Interviewer: What is the target?

Designer: A protein of peptidase inhibitor family I36 from Nocardia mexicana, possibly just one domain of it. The site combines an extended stretch near its N-terminus with neighbouring strands and loops. All structures and outcomes here are computed predictions, with no assay behind them.

Interviewer: The target sequence is MAVASAPVIAAAPAQAALECPYPNVCFYDDSGRRTGEFNDVTSEWQNIPPGAASHGARLAYNTRNDDVAYLRFEGGKQLCLPPGQVFDLSNGTLNGIRIAKSAKCE

The starting binder, a 119-residue nanobody, is QVQLVESGGGLVQPGGSLRLSCAASGSDALVWIMGWYRQAPGEQRESVASMSRSGRANYADSVKGRFTISRDNAKNTVALQMNSLKPEDTAVYYCHARVIRPPYYVDYWGQGTQVTVSS

This is the structural model for those sequences.
């Protein structure tokens, strides 16, 4: 009696969405939980003060197509997060965001 | 694709120590979380310890004070120092990595390494 071997189908690695609906810029903590989202284009900084859920976030994801997000950190350092990109924020303590109508970091 | 290569399992007496190591290779994607899970026969796989890129560690209550996780971000390696081992620590230990590939994250698992704590 021949037992037909089914082809061995390698299981694809499990994957899941980062759960950041367009057009948000989303922030995440060390566990991968989304702690906040921002979508307003503003001329002024939107503060993320101590005690806010996204203060000191560990990851940022910009879902926008045409708008950069400027990120501000304790100590005054700033980074520009281009459309569609993710940044590892582990080297600073996030305290502000400003979404601008420029598609490129300058 | 990320591959996880584990080492360090074995047989040890109660009260003894083992060190598990795991290296992630094969991708330019951000390896965000690395850690260790374990599974004893007939049990569900459970988290033992994890560490973010920032160095923040989390431990299961049953291992706090006895196990120490460490991570080298440049090499994408994680290690688990297991001290004061007990028979209830007997399990297959799996390396885990959570890798960010926008708009997704992907969880990868090692093949597992047996740890047996027995007289």
């Amino acid at each position: 009696m021949a037992v037909a071997s089914a082809p061995v189908i390698a299981a694809a690695p499990a994957q899941a969405a980062l759960e950041c609906p367009y057009p948000n810029v989303c922030f995440y903590d060390d566990s991968g939980r989304r702690t906040g989202e921002f979508n307003d284009v503003t001329s002024e900084w939107q503060n993320i003060p101590p005690g806010a859920a996204s203060h000191g976030a560990r990851l940022a994801y910009n879902t926008r197509n045409d708008d950069v997000a400027y990120l501000r950190f304790e100590g005054g350092k700033q980074l520009c997060l281009p459309p569609g990109q993710v940044f590892d924020l582990s080297n600073g303590t996030l305290n502000g965001i400003r979404i601008a109508k420029s598609a490129k970091c300058e | 694709q990320v591959q996880l290569v584990e080492s360090g399992g074995g047989l040890v007496q109660p009260g003894g120590s083992l060190r598990l190591s795991c290296a992630a290779s094969g991708s330019d994607a951000l390896v965000w979380i690395m850690g260790w899970y374990r599974q004893a026969p007939g049990e569900q796989r459970e988290s033992v310890a994890s560490m973010s890129r920032s160095g923040r560690a989390n431990y299961a209550d049953s291992v706090k004070g006895r196990f120490t996780i460490s991570r080298d971000n440049a090499k994408n390696t994680v290690a688990l120092q297991m001290n004061s081992l007990k028979p209830e620590d007997t399990a297959v230990y799996y390396c885990h990595a959570r890798v960010i590939r926008p708009p997704y994250y992907v969880d990868y698992w090692g093949q597992g390494t047996q740890v047996t704590v027995s007289s």

Numbering runs sequentially along each chain, with no antibody scheme. How do the two meet?

Designer: The binder's CDR3 runs along target residues Pro13 to Leu18, making backbone hydrogen bonds to Ala14, Ala16 and Leu18. CDR1 touches the target around Tyr28 and Leu59, while CDR2 reaches Asp30 and Asp88. Each mutant is compared with the template, meaning the best design so far.

Interviewer: What happens with W32F/Y104P?

Designer: That mutant is less likely to bind, by the model. In the template, CDR1's Trp32 rests against the target's Tyr28, Gly32 and Leu59, and CDR3's Tyr104 covers Gln15 to Ala17. The mutant has no reliable placement. Proline might distort the hydrogen-bonded backbone of CDR3, but this pair alone cannot assign blame.

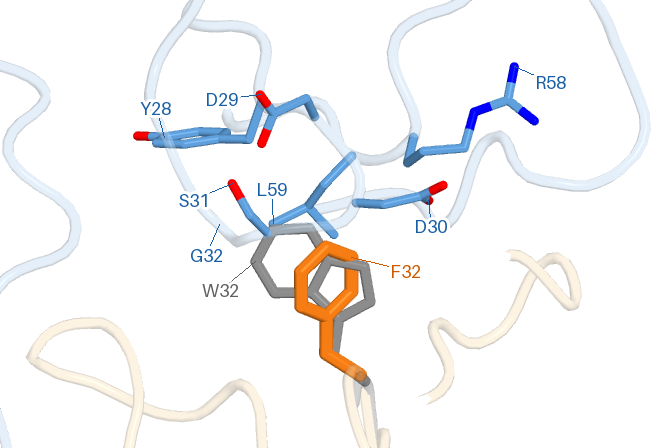
W32F laid onto the template's pose near target Tyr28, Gly32 and Leu59, with the old side chain gray, the new one orange and target residues blue. Throughout, dashed lines are the polar contacts of just the one model drawn; only those that persist from model to model count as bonds in the text.

Interviewer: And W32F by itself?

Designer: Predicted binding is about unchanged. The smaller ring leaves the target's Tyr28 and Gly32, keeps Leu59 and picks up Arg58. Since phenylalanine is tolerated, the previous result probably comes from the proline or the combination. The template keeps Trp32.

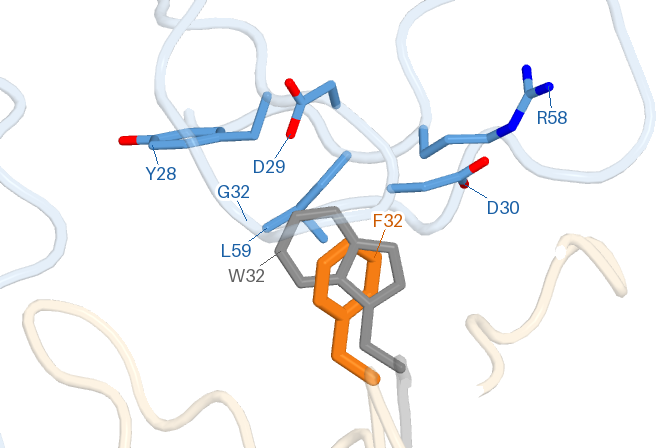
W32F beside target Tyr28, Gly32, Arg58 and Leu59.

Interviewer: What about Y104W in CDR3?

Designer: It is about as likely to bind as the template, by the model. Tryptophan still lies over the target's Ala16 and Ala17 but gives up Gln15. The larger ring brings no apparent benefit, and tyrosine stays.

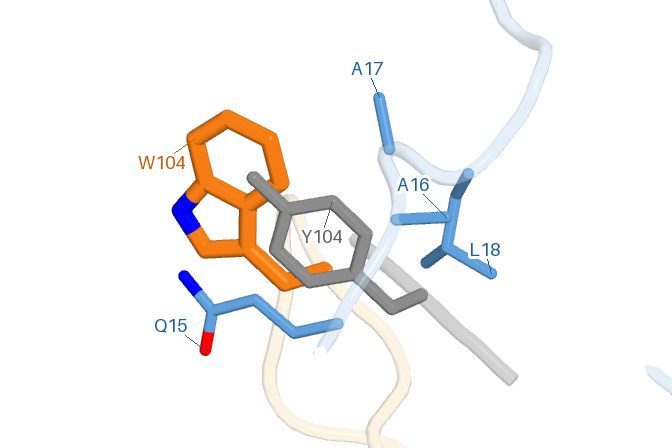
Y104W alongside target Gln15 to Leu18.

Interviewer: How does I100T fare, also in CDR3?

Designer: We expect a weaker binder. Ile100 sits against a hydrophobic cluster of the target's Leu18, Leu59 and Val86, and with threonine the model cannot settle on a pose. A hydroxyl is probably a poor match for those nonpolar neighbours.

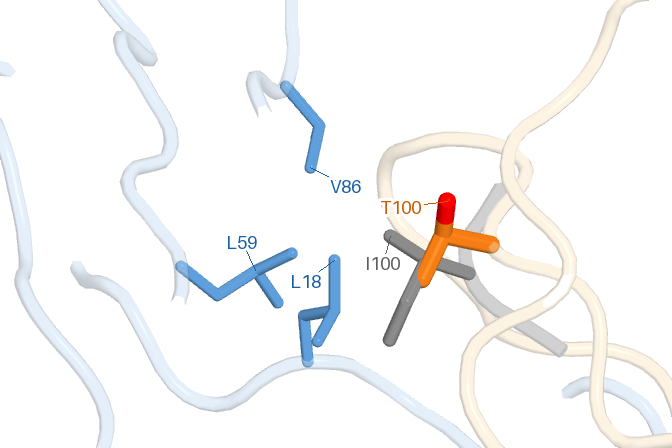
I100T with target Leu18, Leu59 and Val86.

Interviewer: What does R56S do in CDR2?

Designer: It leaves the expected binding much the same. Arg56 leans on the target's Asp30 but also lies near the like-charged Arg58. Serine removes that pairing and only grazes Asp30, while the binder's Tyr105 loses touch with target Leu18. The effects may cancel, and the template stands.

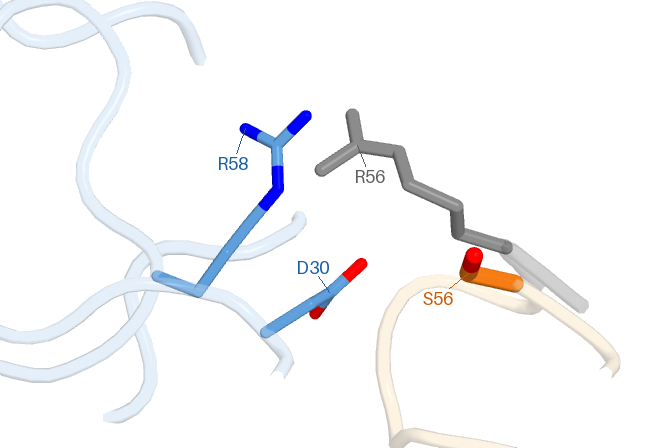
R56S near target Asp30 and Arg58.

Interviewer: And Y104L?

Designer: The model finds it neither more nor less likely to bind. Leucine holds the target's Gln15 and Ala16 but not Ala17, and the binder's Trp32 slips off target Gly32. Position 104 apparently does not need a ring, though the replacement isn't adopted.

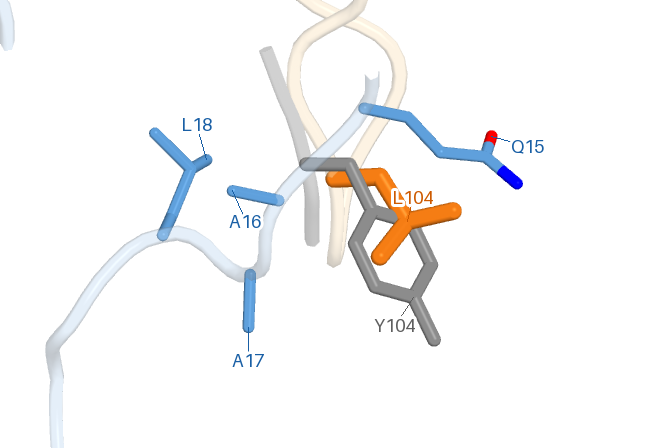
Y104L alongside target Gln15 to Leu18.

Interviewer: What about I33G/Y105F, in CDR1 and CDR3?

Designer: Expected strength again stays level, so neither is kept. Ile33 only brushes the target's Asp30, and glycine makes no lasting contact. Phe105 retains the backbone bond to target Ala16 and the contact with Leu18, but trades packing on Ala16 for Gly32 and Leu59. The binder's Trp32 meanwhile loses Gly32.

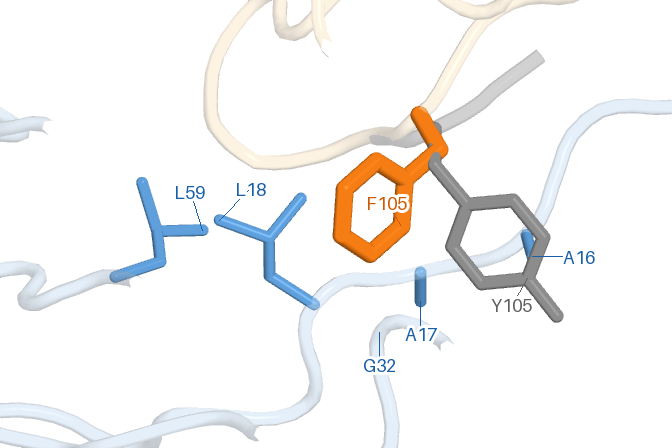
Y105F among target Ala16, Leu18, Gly32 and Leu59.

Interviewer: How does S54N/D107I come out?

Designer: By the model, it is less likely to bind. CDR2's Ser54 hydrogen-bonds to the target's Asp30, and CDR3's Asp107 pairs its backbone with Ala14. No dependable pose emerges for the mutant. Asparagine could be too long for serine's bond, or isoleucine could disturb CDR3, but the two are not separated.

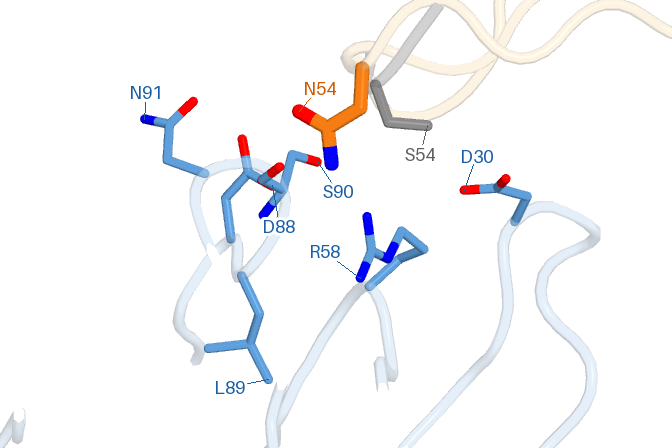
S54N laid onto the template's pose near target Asp30, Arg58 and Asp88.

Interviewer: What happens with Y105V?

Designer: This mutant is expected to be a stronger binder, and it becomes the template. Valine keeps the backbone bond to the target's Ala16 and still touches Leu18, although both it and the binder's Tyr104 stop packing on Ala16. Those contacts don't explain the gain. Valine favors an extended backbone, so it may steady the pairing with the target's strand.

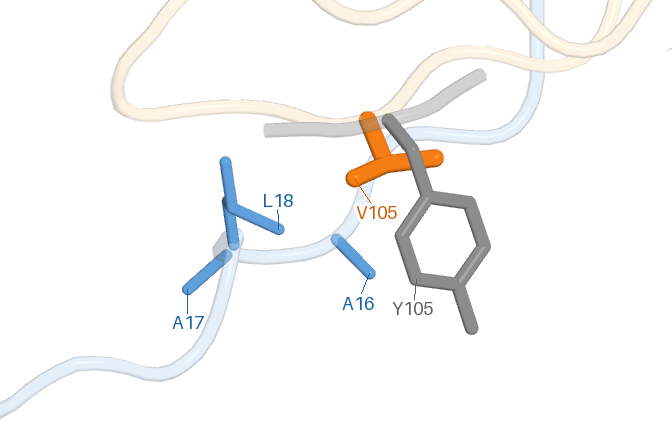
Y105V beside target Ala16, Ala17 and Leu18.

Interviewer: And V105F on that template?

Designer: A weaker binder is the prediction, so valine stays. Phenylalanine preserves the bond to target Ala16 and the Leu18 contact, and adds Gly32. The binder's Tyr104 also gains packing on Ala16 and Ala17. Extra contact evidently need not help, and this position seems to prefer a compact, branched side chain to a ring.

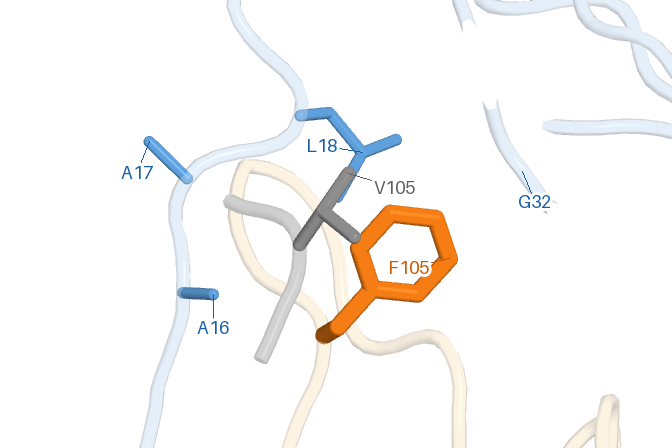
V105F with target Ala16, Leu18 and Gly32.

Interviewer: What about S52G/V106T, in CDR2 and CDR3?

Designer: The pair is more likely to bind, by the model, and both replacements enter the template. Glycine gives up Ser52's hydrogen bond to the target's Asp30 and hardly reaches it. Thr106, shaped much like valine, keeps the packing on Pro13 and Gln15. Elsewhere, the binder's Trp32 gains target Leu18 and Tyr28, and Val105 gains Ala16. The binder may sit more snugly, but neither replacement can take the credit alone.

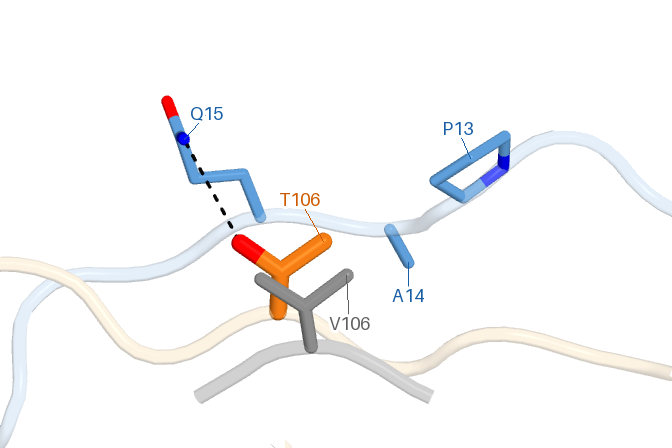
V106T against target Pro13, Ala14 and Gln15.

Interviewer: How does I100V fare?

Designer: It is expected to bind more strongly and is carried forward. Where isoleucine touches the target's Leu18, Leu59 and Val86, valine touches only Val86, so the contacts offer no direct explanation. Valine is close to threonine in shape but wholly nonpolar, and perhaps it suits the cluster while crowding it less than isoleucine does.

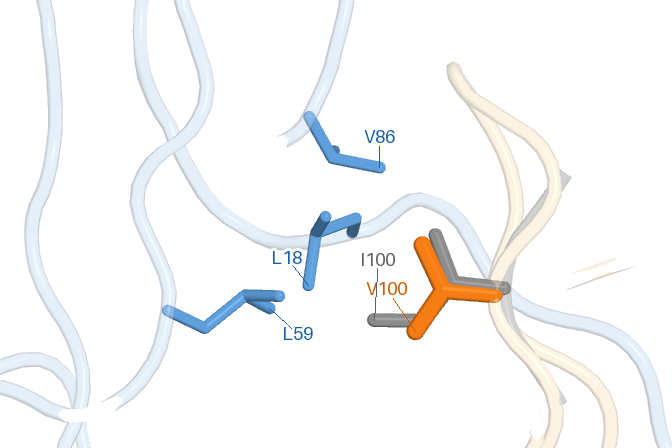
I100V with target Leu18, Leu59 and Val86.

Interviewer: And Y104H?

Designer: Its modelled likelihood of binding is about the same. Tyr104 now rests only on the target's Gln15, and the smaller, more polar histidine does likewise. The template is unchanged.

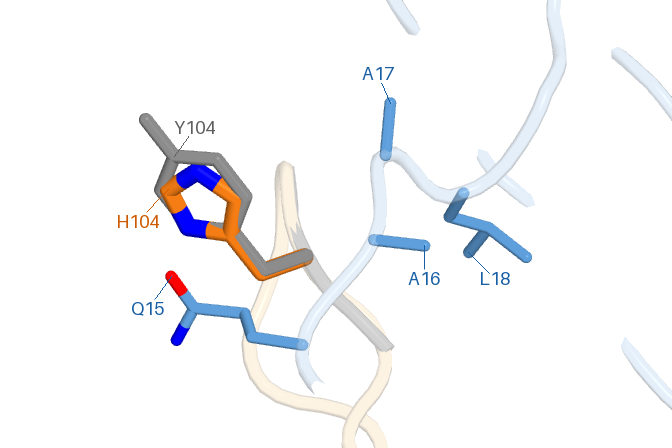
Y104H alongside target Gln15 to Leu18.

Interviewer: What does V100A do?

Designer: It makes the design less likely to bind, by the model. Valine packs against the target's Val86, which alanine's lone methyl scarcely reaches. Position 100 seems to need enough nonpolar bulk to span that gap, and it remains valine.

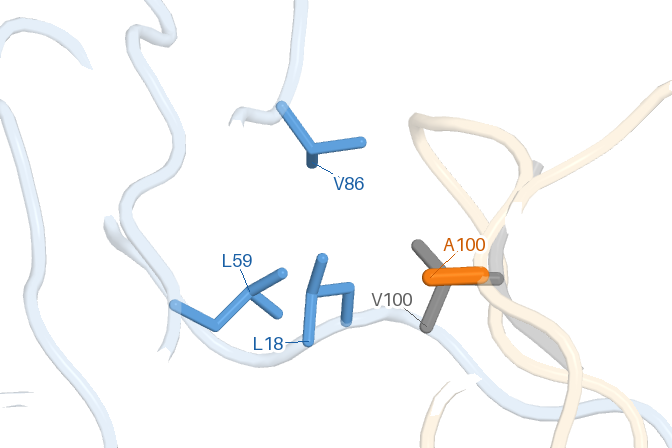
V100A with target Leu18, Leu59 and Val86.

Interviewer: What about Y108H, at the end of CDR3?

Designer: The mutant is expected to be a weaker binder and is set aside. Tyr108 lies against the target's Pro13, whereas histidine makes no consistent contact. Aromatic rings often stack well on proline, and histidine may be too small or polar to do so here.

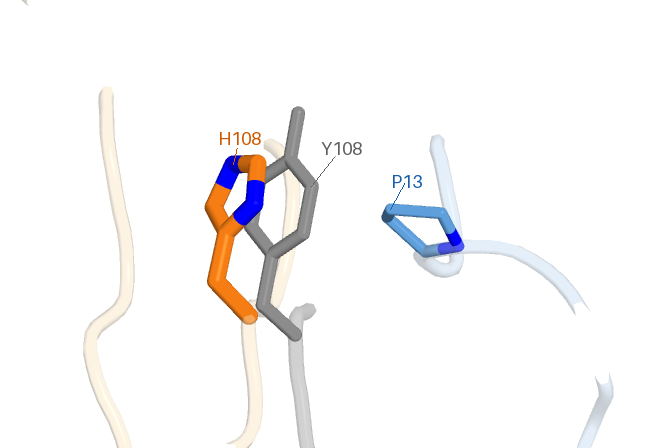
Y108H next to target Pro13.

Interviewer: And Y104W on the current template?

Designer: Expected binding is no stronger and no weaker. Tryptophan extends the contact from the target's Gln15 to Ala16 and Ala17, yet the wider coverage seems to add nothing. Tyrosine is retained.

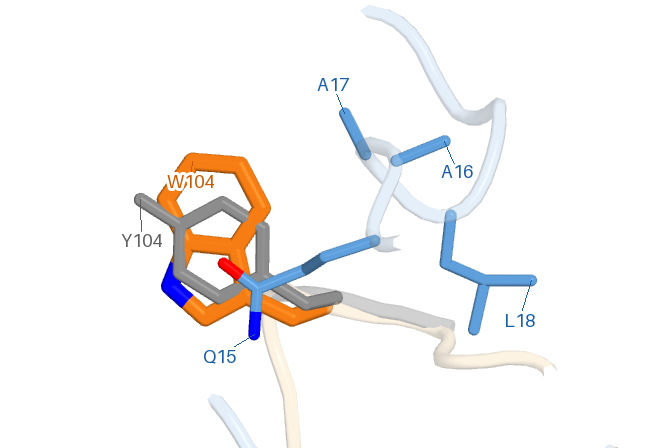
Y104W on the current template, beside target Gln15 to Leu18.

Interviewer: How does P102K in CDR3 come out?

Designer: It is far less likely to bind, by the model. Pro102 nestles against the target's Tyr61, Gln85 and Val86. Lysine keeps the latter two and reaches Gly84, but leaves Tyr61, which the binder's Pro103 now touches. Further along, Val105 loses its packing on target Ala16, and Thr106 loses Gln15. Proline's rigid ring probably both fits Tyr61 and shapes the loop, which a flexible, charged chain may be unable to do.

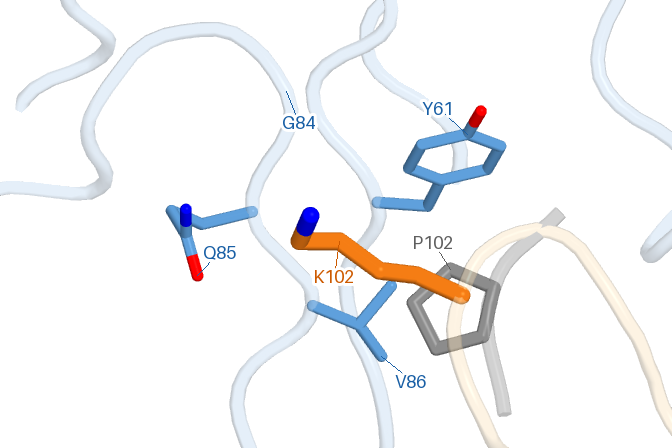
P102K among target Tyr61, Gly84, Gln85 and Val86.

Interviewer: Which design is best overall?

Designer: The template carrying S52G/I100V/Y105V/V106T. By the model it is far more likely to bind than the start, though its interface is predicted with only moderate confidence. Its sequence is QVQLVESGGGLVQPGGSLRLSCAASGSDALVWIMGWYRQAPGEQRESVASMGRSGRANYADSVKGRFTISRDNAKNTVALQMNSLKPEDTAVYYCHARVVRPPYVTDYWGQGTQVTVSS

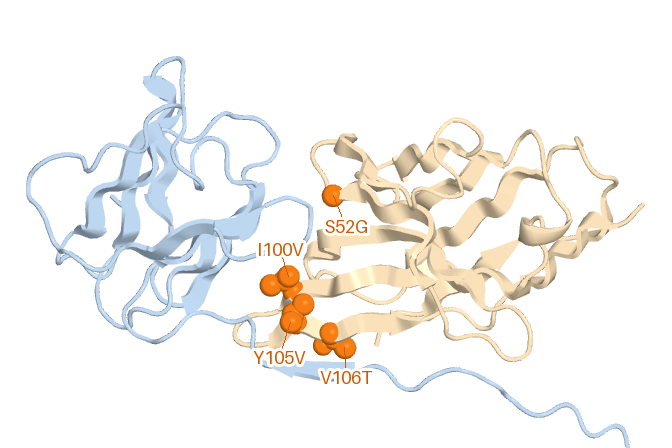
The whole final complex, with the target pale blue, the binder pale orange and the side chains that differ from the start as orange spheres.

Interviewer: So what does this target want from a binder?

Designer: The predictions favor a CDR3 that pairs with the target's N-terminal strand, with binder residues 103, 105 and 107 bonding through their backbones to Leu18, Ala16 and Ala14. Around that, they favor valine at 100 against target Val86, proline at 102 against Tyr61, valine at 105, and tyrosine at 108 on Pro13. Gly52 and Thr106 are supported only as a pair.

Outside CDR3, the modelled interface has an aromatic at binder position 32 on target Leu59, Ser54 bonding to Asp30 and Arg58, and Arg53 forming a salt bridge with Asp88, though Arg53 is never varied. Position 104 accepts tyrosine, tryptophan, leucine or histidine, and 56 tolerates serine.

The predictions argue against a polar or tiny side chain at 100, lysine at 102, a ring at 105 and histidine at 108. Proline at 104 and the S54N/D107I pair also look risky, though those replacements are never seen singly.